The surface this binder covered on human myoferlin was made mostly of loops, with tyrosines, prolines and other hydrophobic side chains set among polar ones. The binder was a nanobody.

The target sequence: IDPFTADAGHTEFTDEVYQNESRYPGGDWKPAEDTYTDANGDKAASPSELTCPPGWEWEDDAWSYDINRAVDEKGWEYGITIPPDHKPKSWVAAEKMYHTHRRRRLVRKRKKDLTQTASSTAR

The starting nanobody: QVQLQESGGGLVQAGGSLRLSCTASGRIFSTYTMGWFRQAPGKDREFVAAIMWDGGGIDNAGSVKGRFTISRDNAKNTVYLQMNSLKPEDTAVYYCAAIDETQSPRNPIWDYWGQGTQVTVSS

Computed backbone of the complex, before any changes:
Amino acid sequence: IDPFTADAGHTEFTDEVYQNESRYPGGDWKPAEDTYTDANGDKAASPSELTCPPGWEWEDDAWSYDINRAVDEKGWEYGITIPPDHKPKSWVAAEKMYHTHRRRRLVRKRKKDLTQTASSTAR
Amino acid sequence: QVQLQESGGGLVQAGGSLRLSCTASGRIFSTYTMGWFRQAPGKDREFVAAIMWDGGGIDNAGSVKGRFTISRDNAKNTVYLQMNSLKPEDTAVYYCAAIDETQSPRNPIWDYWGQGTQVTVSS
């Protein structure tokens, strides 16, 4: 199933990608091994690589951080990993020195191009 | 290569105190951050406290704030968890764990775990 293609009847969609950072407890945050992921923690394309699908156009001018979640004021949520999991199972909004992972959600809205045939010739 | 052995668990009345110990055997104790986790019946394992290799302590300010104190005796390769003002909800298996800070901060993992020690707090 193509996550960029909605069934008939849907005219809007919000794309998402998570930016991930990691550290030792108490250390400085650095880009994680998988810097961009989906919500499940699986590797995903960066915002700069993600283009609007054919038949759609971006409604938002840019990717933005989603702060309307249980996150801190910069959009981060924090977690730790416990084997056998390589990714946190849960996330909290308040950073503690023992947290080794953080992520924030980037979103961008797109809408279906209802004037499709006229606008498909644009560059 | 690193082995962790907990001790000090047992049955205690609410309001009482226990001190858990975790002795590490192996070579690179001074490069490890040591921590305590707990798992109550039917619940996920949760972070309790950690102490960094330079002695800085960090704790779970929510569930154990002001009641549990982590400390370290590097001469004995031992980490302690002093648990005061115990409540029935503190009943759990307590696990000692370690993260080796010689690993890349881009994929930090709590690699070493003890077998756990049971703490039961009766009302």

Numbering runs sequentially along each chain, without an antibody scheme. Every structure and binding outcome came from prediction, and nothing was measured.

At the start, the nanobody's CDR3 loop lay along the target's Ser22 to Pro25, CDR2 reached Met97 and Tyr98, and framework residues covered Ile82. Each variant was compared with the parent sequence, the best design up to that point. Swaps are always in the binder, and the residues they touch belong to the target.

## Positions 52, 58 and 104

We begin with methionine 52 to histidine, isoleucine 58 to tyrosine and serine 104 to leucine. In CDR2, Met52 had grazed Pro25, Gly26 and Met97, while Ile58 rested on Pro25, Met97 and Tyr98. In CDR3, Ser104's backbone hydrogen-bonded to Tyr24.

The combination was expected to hurt badly. No reliable pose emerged, so no single swap could be blamed.

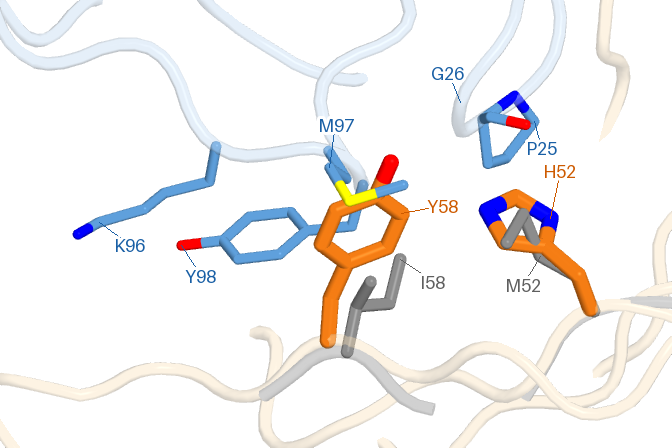
Tyr58 and His52, laid onto the parent's pose near Pro25, Met97 and Tyr98, with old side chains gray, new ones orange and target residues blue. In every panel, a dashed line is a polar contact in that particular model; the discussion ignores those that don't recur across predictions.

## Positions 33, 105 and 108

Next came threonine 33 to isoleucine, proline 105 to isoleucine and proline 108 to arginine. Thr33, in CDR1, had no steady partner. Pro105 lay against Tyr24 and bonded through its backbone to Ser22. Pro108 nestled among Ser22, Arg23, Tyr24 and His101, its backbone bonded to Thr81.

This variant was also expected to hurt severely, and its placement was uncertain. Prolines restrict a backbone, so removing them may have loosened CDR3.

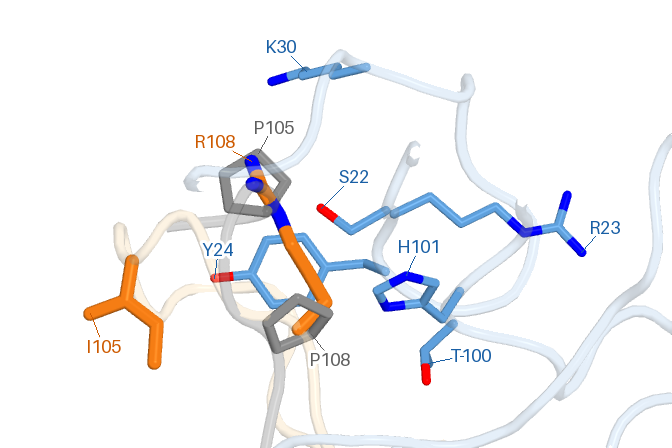
Proline 108 to arginine and proline 105 to isoleucine, near Ser22, Arg23, Tyr24 and His101.

## Positions 104 and 106

Here the swaps were serine 104 to arginine and arginine 106 to proline. Ser104 had its backbone bond to Tyr24, and Arg106 hydrogen-bonded to Ser22, Pro31 and Glu33.

The predicted effect was about neutral, and the parent stayed. Arg104 found no steady partner, while Pro106 settled against Tyr24. That packing may have offset the lost bonds.

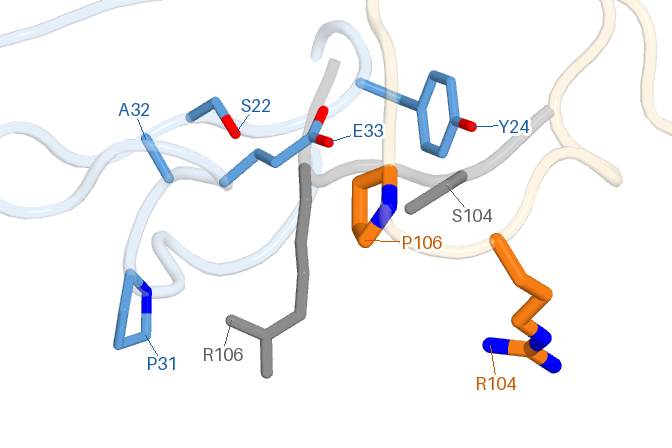
Arginine 106 to proline and serine 104 to arginine, near Ser22, Tyr24 and Glu33.

## Positions 99 and 108

This variant combined isoleucine 99 to phenylalanine with proline 108 to threonine. Both sat in CDR3, Ile99 against Tyr24 and Pro25, and Pro108 against Ser22 through Tyr24 and His101.

Together they were expected to hurt greatly. The model could not settle on a pose, perhaps because the shapes fitted around Tyr24 had changed.

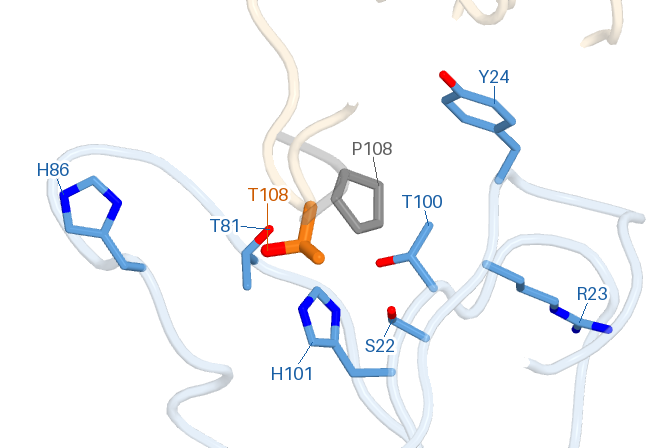
Proline 108 to threonine, laid onto the parent's pose near Arg23, Tyr24, Thr81 and His101.

## Positions 33 and 106

Threonine 33 to alanine was paired with arginine 106 to proline. Thr33 had no regular contact, whereas Arg106 bonded to Ser22, Pro31 and Glu33.

The pair was expected neither to help nor to hurt, and was left behind. Ala33 met Pro25, and Pro106 only brushed Glu33. The binder's Ile109 gained Thr81, while its Ile58 left Met97 and Tyr98. Arg106's bonds again looked dispensable.

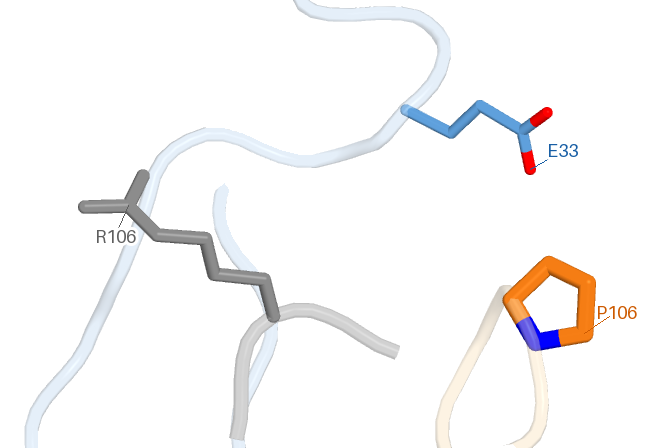
Arginine 106 to proline beside Glu33, with the old binder laid onto the new pose.

## Positions 103 and 110

Then came glutamine 103 to tyrosine and tryptophan 110 to leucine, both in CDR3. Gln103's backbone bonded to Tyr24, and Trp110 lightly touched Pro25, Thr81 and Pro83.

The swaps were expected to hurt considerably, and gave no trustworthy pose. The old contacts did not explain so large a loss.

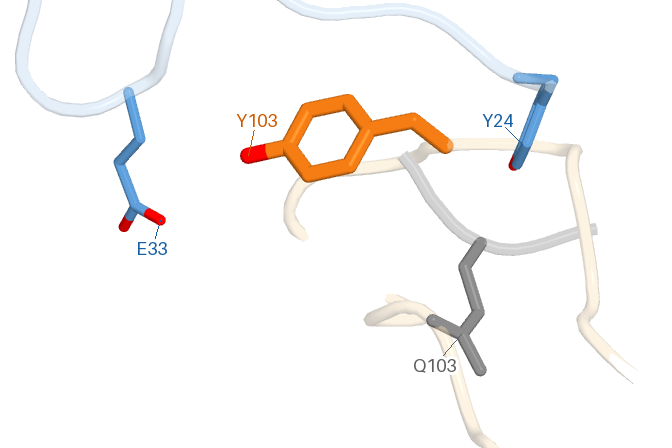
Glutamine 103 to tyrosine, laid onto the parent's pose near Tyr24 and Glu33.

## Position 58

Isoleucine 58 to phenylalanine was made alone, where the old side chain lay on Pro25, Met97 and Tyr98.

It was expected to help, and this variant became the parent sequence. Yet Phe58 only skimmed Met97. Elsewhere, the binder's Ile109 gained Thr81, its Arg45 left Ile82, and its Asn107 lost a bond to Glu33. The contacts offered no clear reason for the gain.

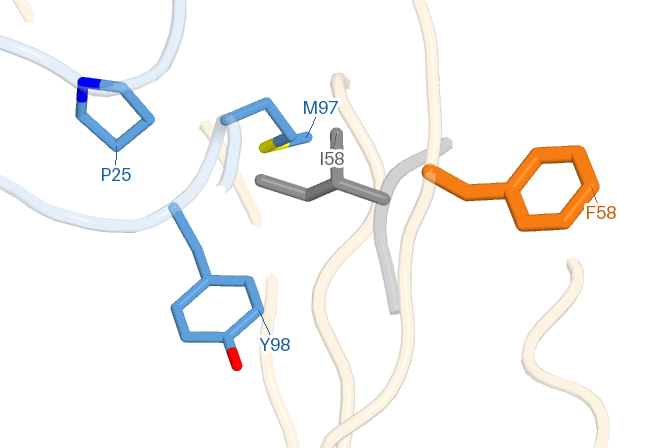
Isoleucine 58 to phenylalanine, near Pro25, Met97 and Tyr98.

## Positions 50, 99 and 108

The swaps were alanine 50 to phenylalanine, isoleucine 99 to leucine and proline 108 to leucine. Ala50, in CDR2, had brushed Met97 and Tyr98. Ile99 lay on Tyr24 and Pro25, and Pro108's neighbors now included Thr100.

The set was expected to hurt heavily, with no dependable pose. All the replacements were hydrophobic, suggesting that greasiness could not stand in for shape.

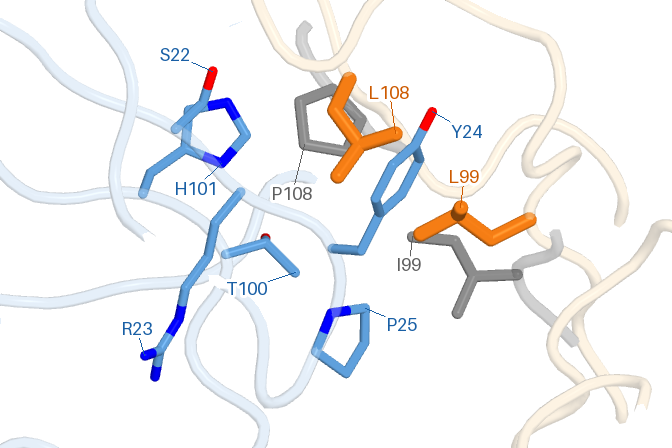
Proline 108 and isoleucine 99 each changed to leucine, near Tyr24, Pro25, Thr100 and His101.

## Position 104

Serine 104 to tryptophan replaced a small residue whose backbone bonded to Tyr24.

Even alone, it was expected to hurt sharply. Trp104 lost that bond and leaned on Lys30. Arg104 had lost the same bond harmlessly alongside Pro106, so the trouble may have been how a rigid, bulky ring repositioned the loop.

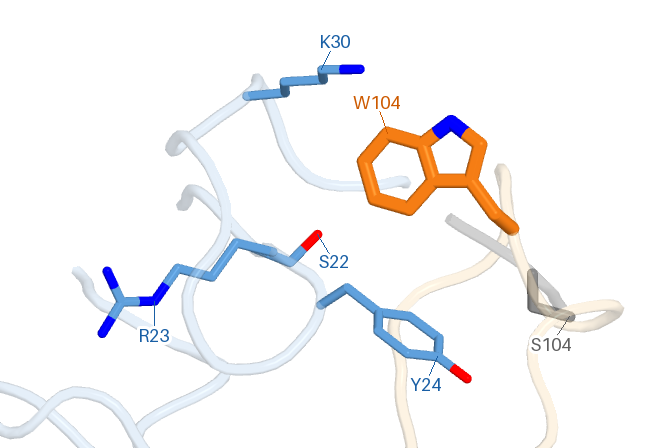
Serine 104 to tryptophan, near Tyr24 and Lys30.

## Position 99

Isoleucine 99 to valine trimmed one carbon from a side chain touching Tyr24 and Pro25.

The trim was expected to hurt. Val99 kept Pro25 but no longer reached Tyr24. Since variants carrying leucine or phenylalanine here had also fared poorly, isoleucine's length and branching both probably mattered.

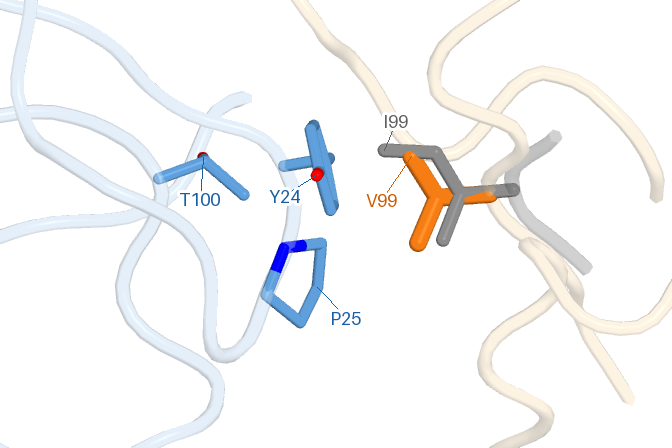
Isoleucine 99 to valine, near Tyr24, Pro25 and Thr100.

## Positions 102 and 107

Threonine 102 to arginine came with asparagine 107 to glutamate. These CDR3 residues had only faint contacts, Thr102 with Tyr24, and Asn107 with Ser22, Glu33 and His101.

The pair was expected to help, and both swaps entered the parent sequence. Arg102 had no steady partner, and Glu107 grazed Ser22, Ala32, Glu33 and His86. The binder's Trp110 gained a backbone-to-backbone bond with Thr81, its Ile109 met His86, and its Arg45 regained Ile82. Better seating on this target loop may have outweighed bonds lost to Tyr24 and Ala32.

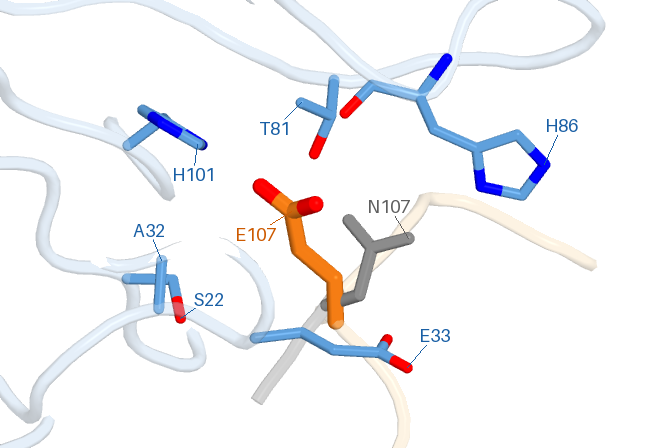
Asparagine 107 to glutamate, near Ser22, Glu33 and His86.

## Positions 99 and 101

Isoleucine 99 to leucine was joined by glutamate 101 to methionine. Both old side chains lay against Tyr24, and Ile99 also touched Pro25.

This variant was expected to hurt a great deal, and could not be placed with confidence. Disturbing the fit around Tyr24 was again a plausible cause.

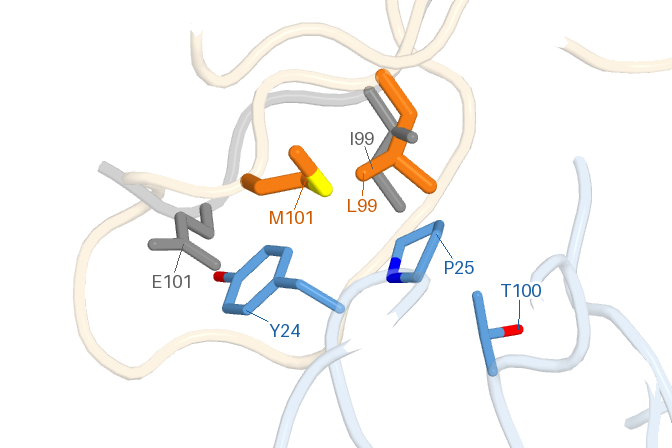
Isoleucine 99 to leucine and glutamate 101 to methionine, near Tyr24 and Pro25.

## Positions 104, 106 and 111

Serine 104 to arginine and arginine 106 to proline returned, with aspartate 111 to tyrosine. Ser104 still bonded to Tyr24, but Arg106 now only grazed Tyr24 and Glu33. Asp111, in CDR3, brushed Pro83.

The trio was expected to help, and all were carried forward. Neither Arg104 nor Tyr111 held a steady contact. The backbones of Pro106 and Glu107 bonded to Tyr24, Glu107 also bonded to His86, and Pro108's backbone bond moved from Thr81 to Thr100. Proline may have stiffened this new arrangement. The swaps at 104 and 106 had been neutral earlier, so the difference could lie in Tyr111 or the changed parent.

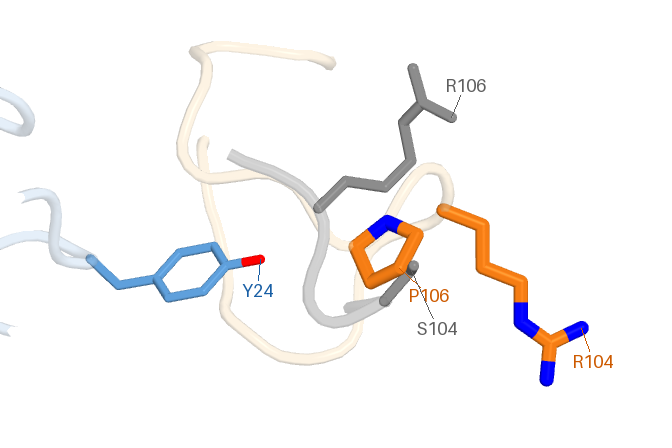
Arginine 106 to proline and serine 104 to arginine beside Tyr24, with the old binder laid onto the new pose.

## Positions 33 and 106 revisited

Threonine 33 to valine accompanied proline 106 to arginine. Thr33 by now rested on Pro25, and Pro106's backbone bonded to Tyr24.

These swaps were expected to hurt markedly. Val33 kept Pro25, while Arg106 lost the bond and merely skimmed Glu33. The reshaped loop may have come to depend on proline, though valine's share was not isolated.

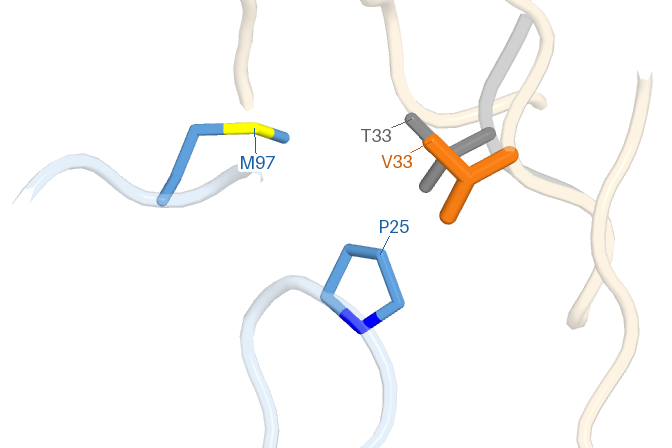
Threonine 33 to valine, near Pro25 and Met97.

## Positions 58 and 101

Phenylalanine 58 to valine was combined with glutamate 101 to methionine. Phe58 no longer had a steady partner, and Glu101 lay on Tyr24.

The variant was expected to hurt substantially. Yet Val58 brushed Met97, and Met101 touched both Tyr24 and Pro25. The binder's Asp59 gained Lys96 and Met97, while its Arg45 left Ile82. The largely added contacts did not explain the drop.

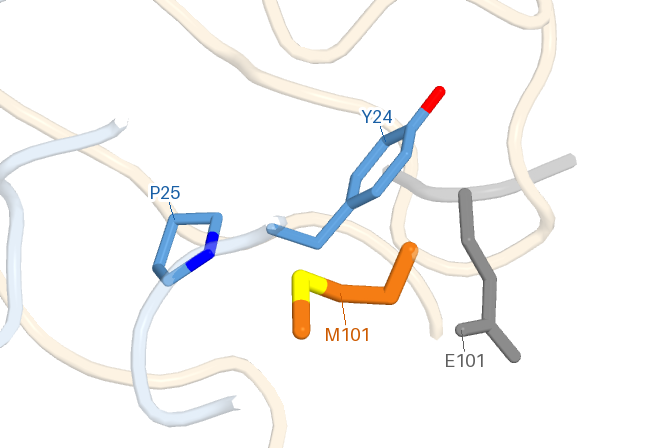
Glutamate 101 to methionine, near Tyr24 and Pro25.

## What the surface favored

The best design carried Phe58, Arg102, Arg104, Pro106, Glu107 and Tyr111. Its modelled interface was confident, and it was predicted to be far better than the start.

Its sequence: QVQLQESGGGLVQAGGSLRLSCTASGRIFSTYTMGWFRQAPGKDREFVAAIMWDGGGFDNAGSVKGRFTISRDNAKNTVYLQMNSLKPEDTAVYYCAAIDERQRPPEPIWYYWGQGTQVTVSS

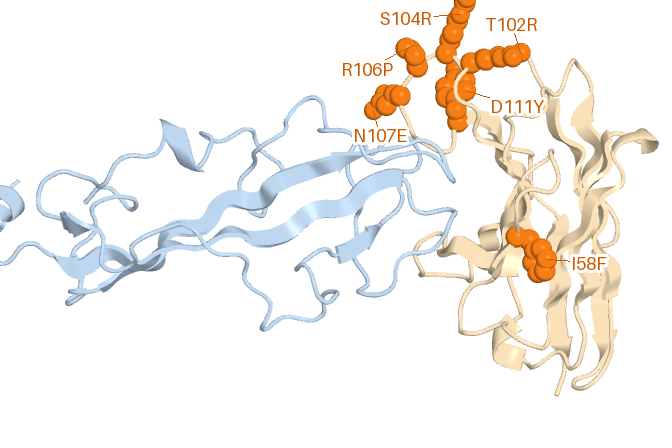
The final complex, with the target pale blue, the binder pale orange and side chains changed from the start as orange spheres.

The predictions favored a closely fitted CDR3 around the target's Tyr24. The binder's Ile99, Glu101 and Pro108 supplied packing there, while Pro106 and Glu107 supplied backbone hydrogen bonds. Glu107 also bonded to the target's His86.

The target's Ile80 to Pro83 was covered mainly by hydrophobic side chains: the binder's Phe37, Ile109, Trp110 and Trp113, along with Arg45. The target's Met97 and Tyr98 met the binder's Phe47, Ala50 and Met52, and its Lys96 formed a salt bridge with the binder's acidic Asp59. Phenylalanine was favored over isoleucine at binder position 58, despite ending with no steady contact.

Within the binder, the predictions argued against shortening Ile99 or putting tryptophan at 104. Less certainly, since these swaps came with others, they disfavored replacing Pro108 or Glu101, using leucine or phenylalanine at 99, and reverting Pro106. Overall, they favored preserving the loop's fit around the target's Tyr24 over simply adding hydrophobic bulk.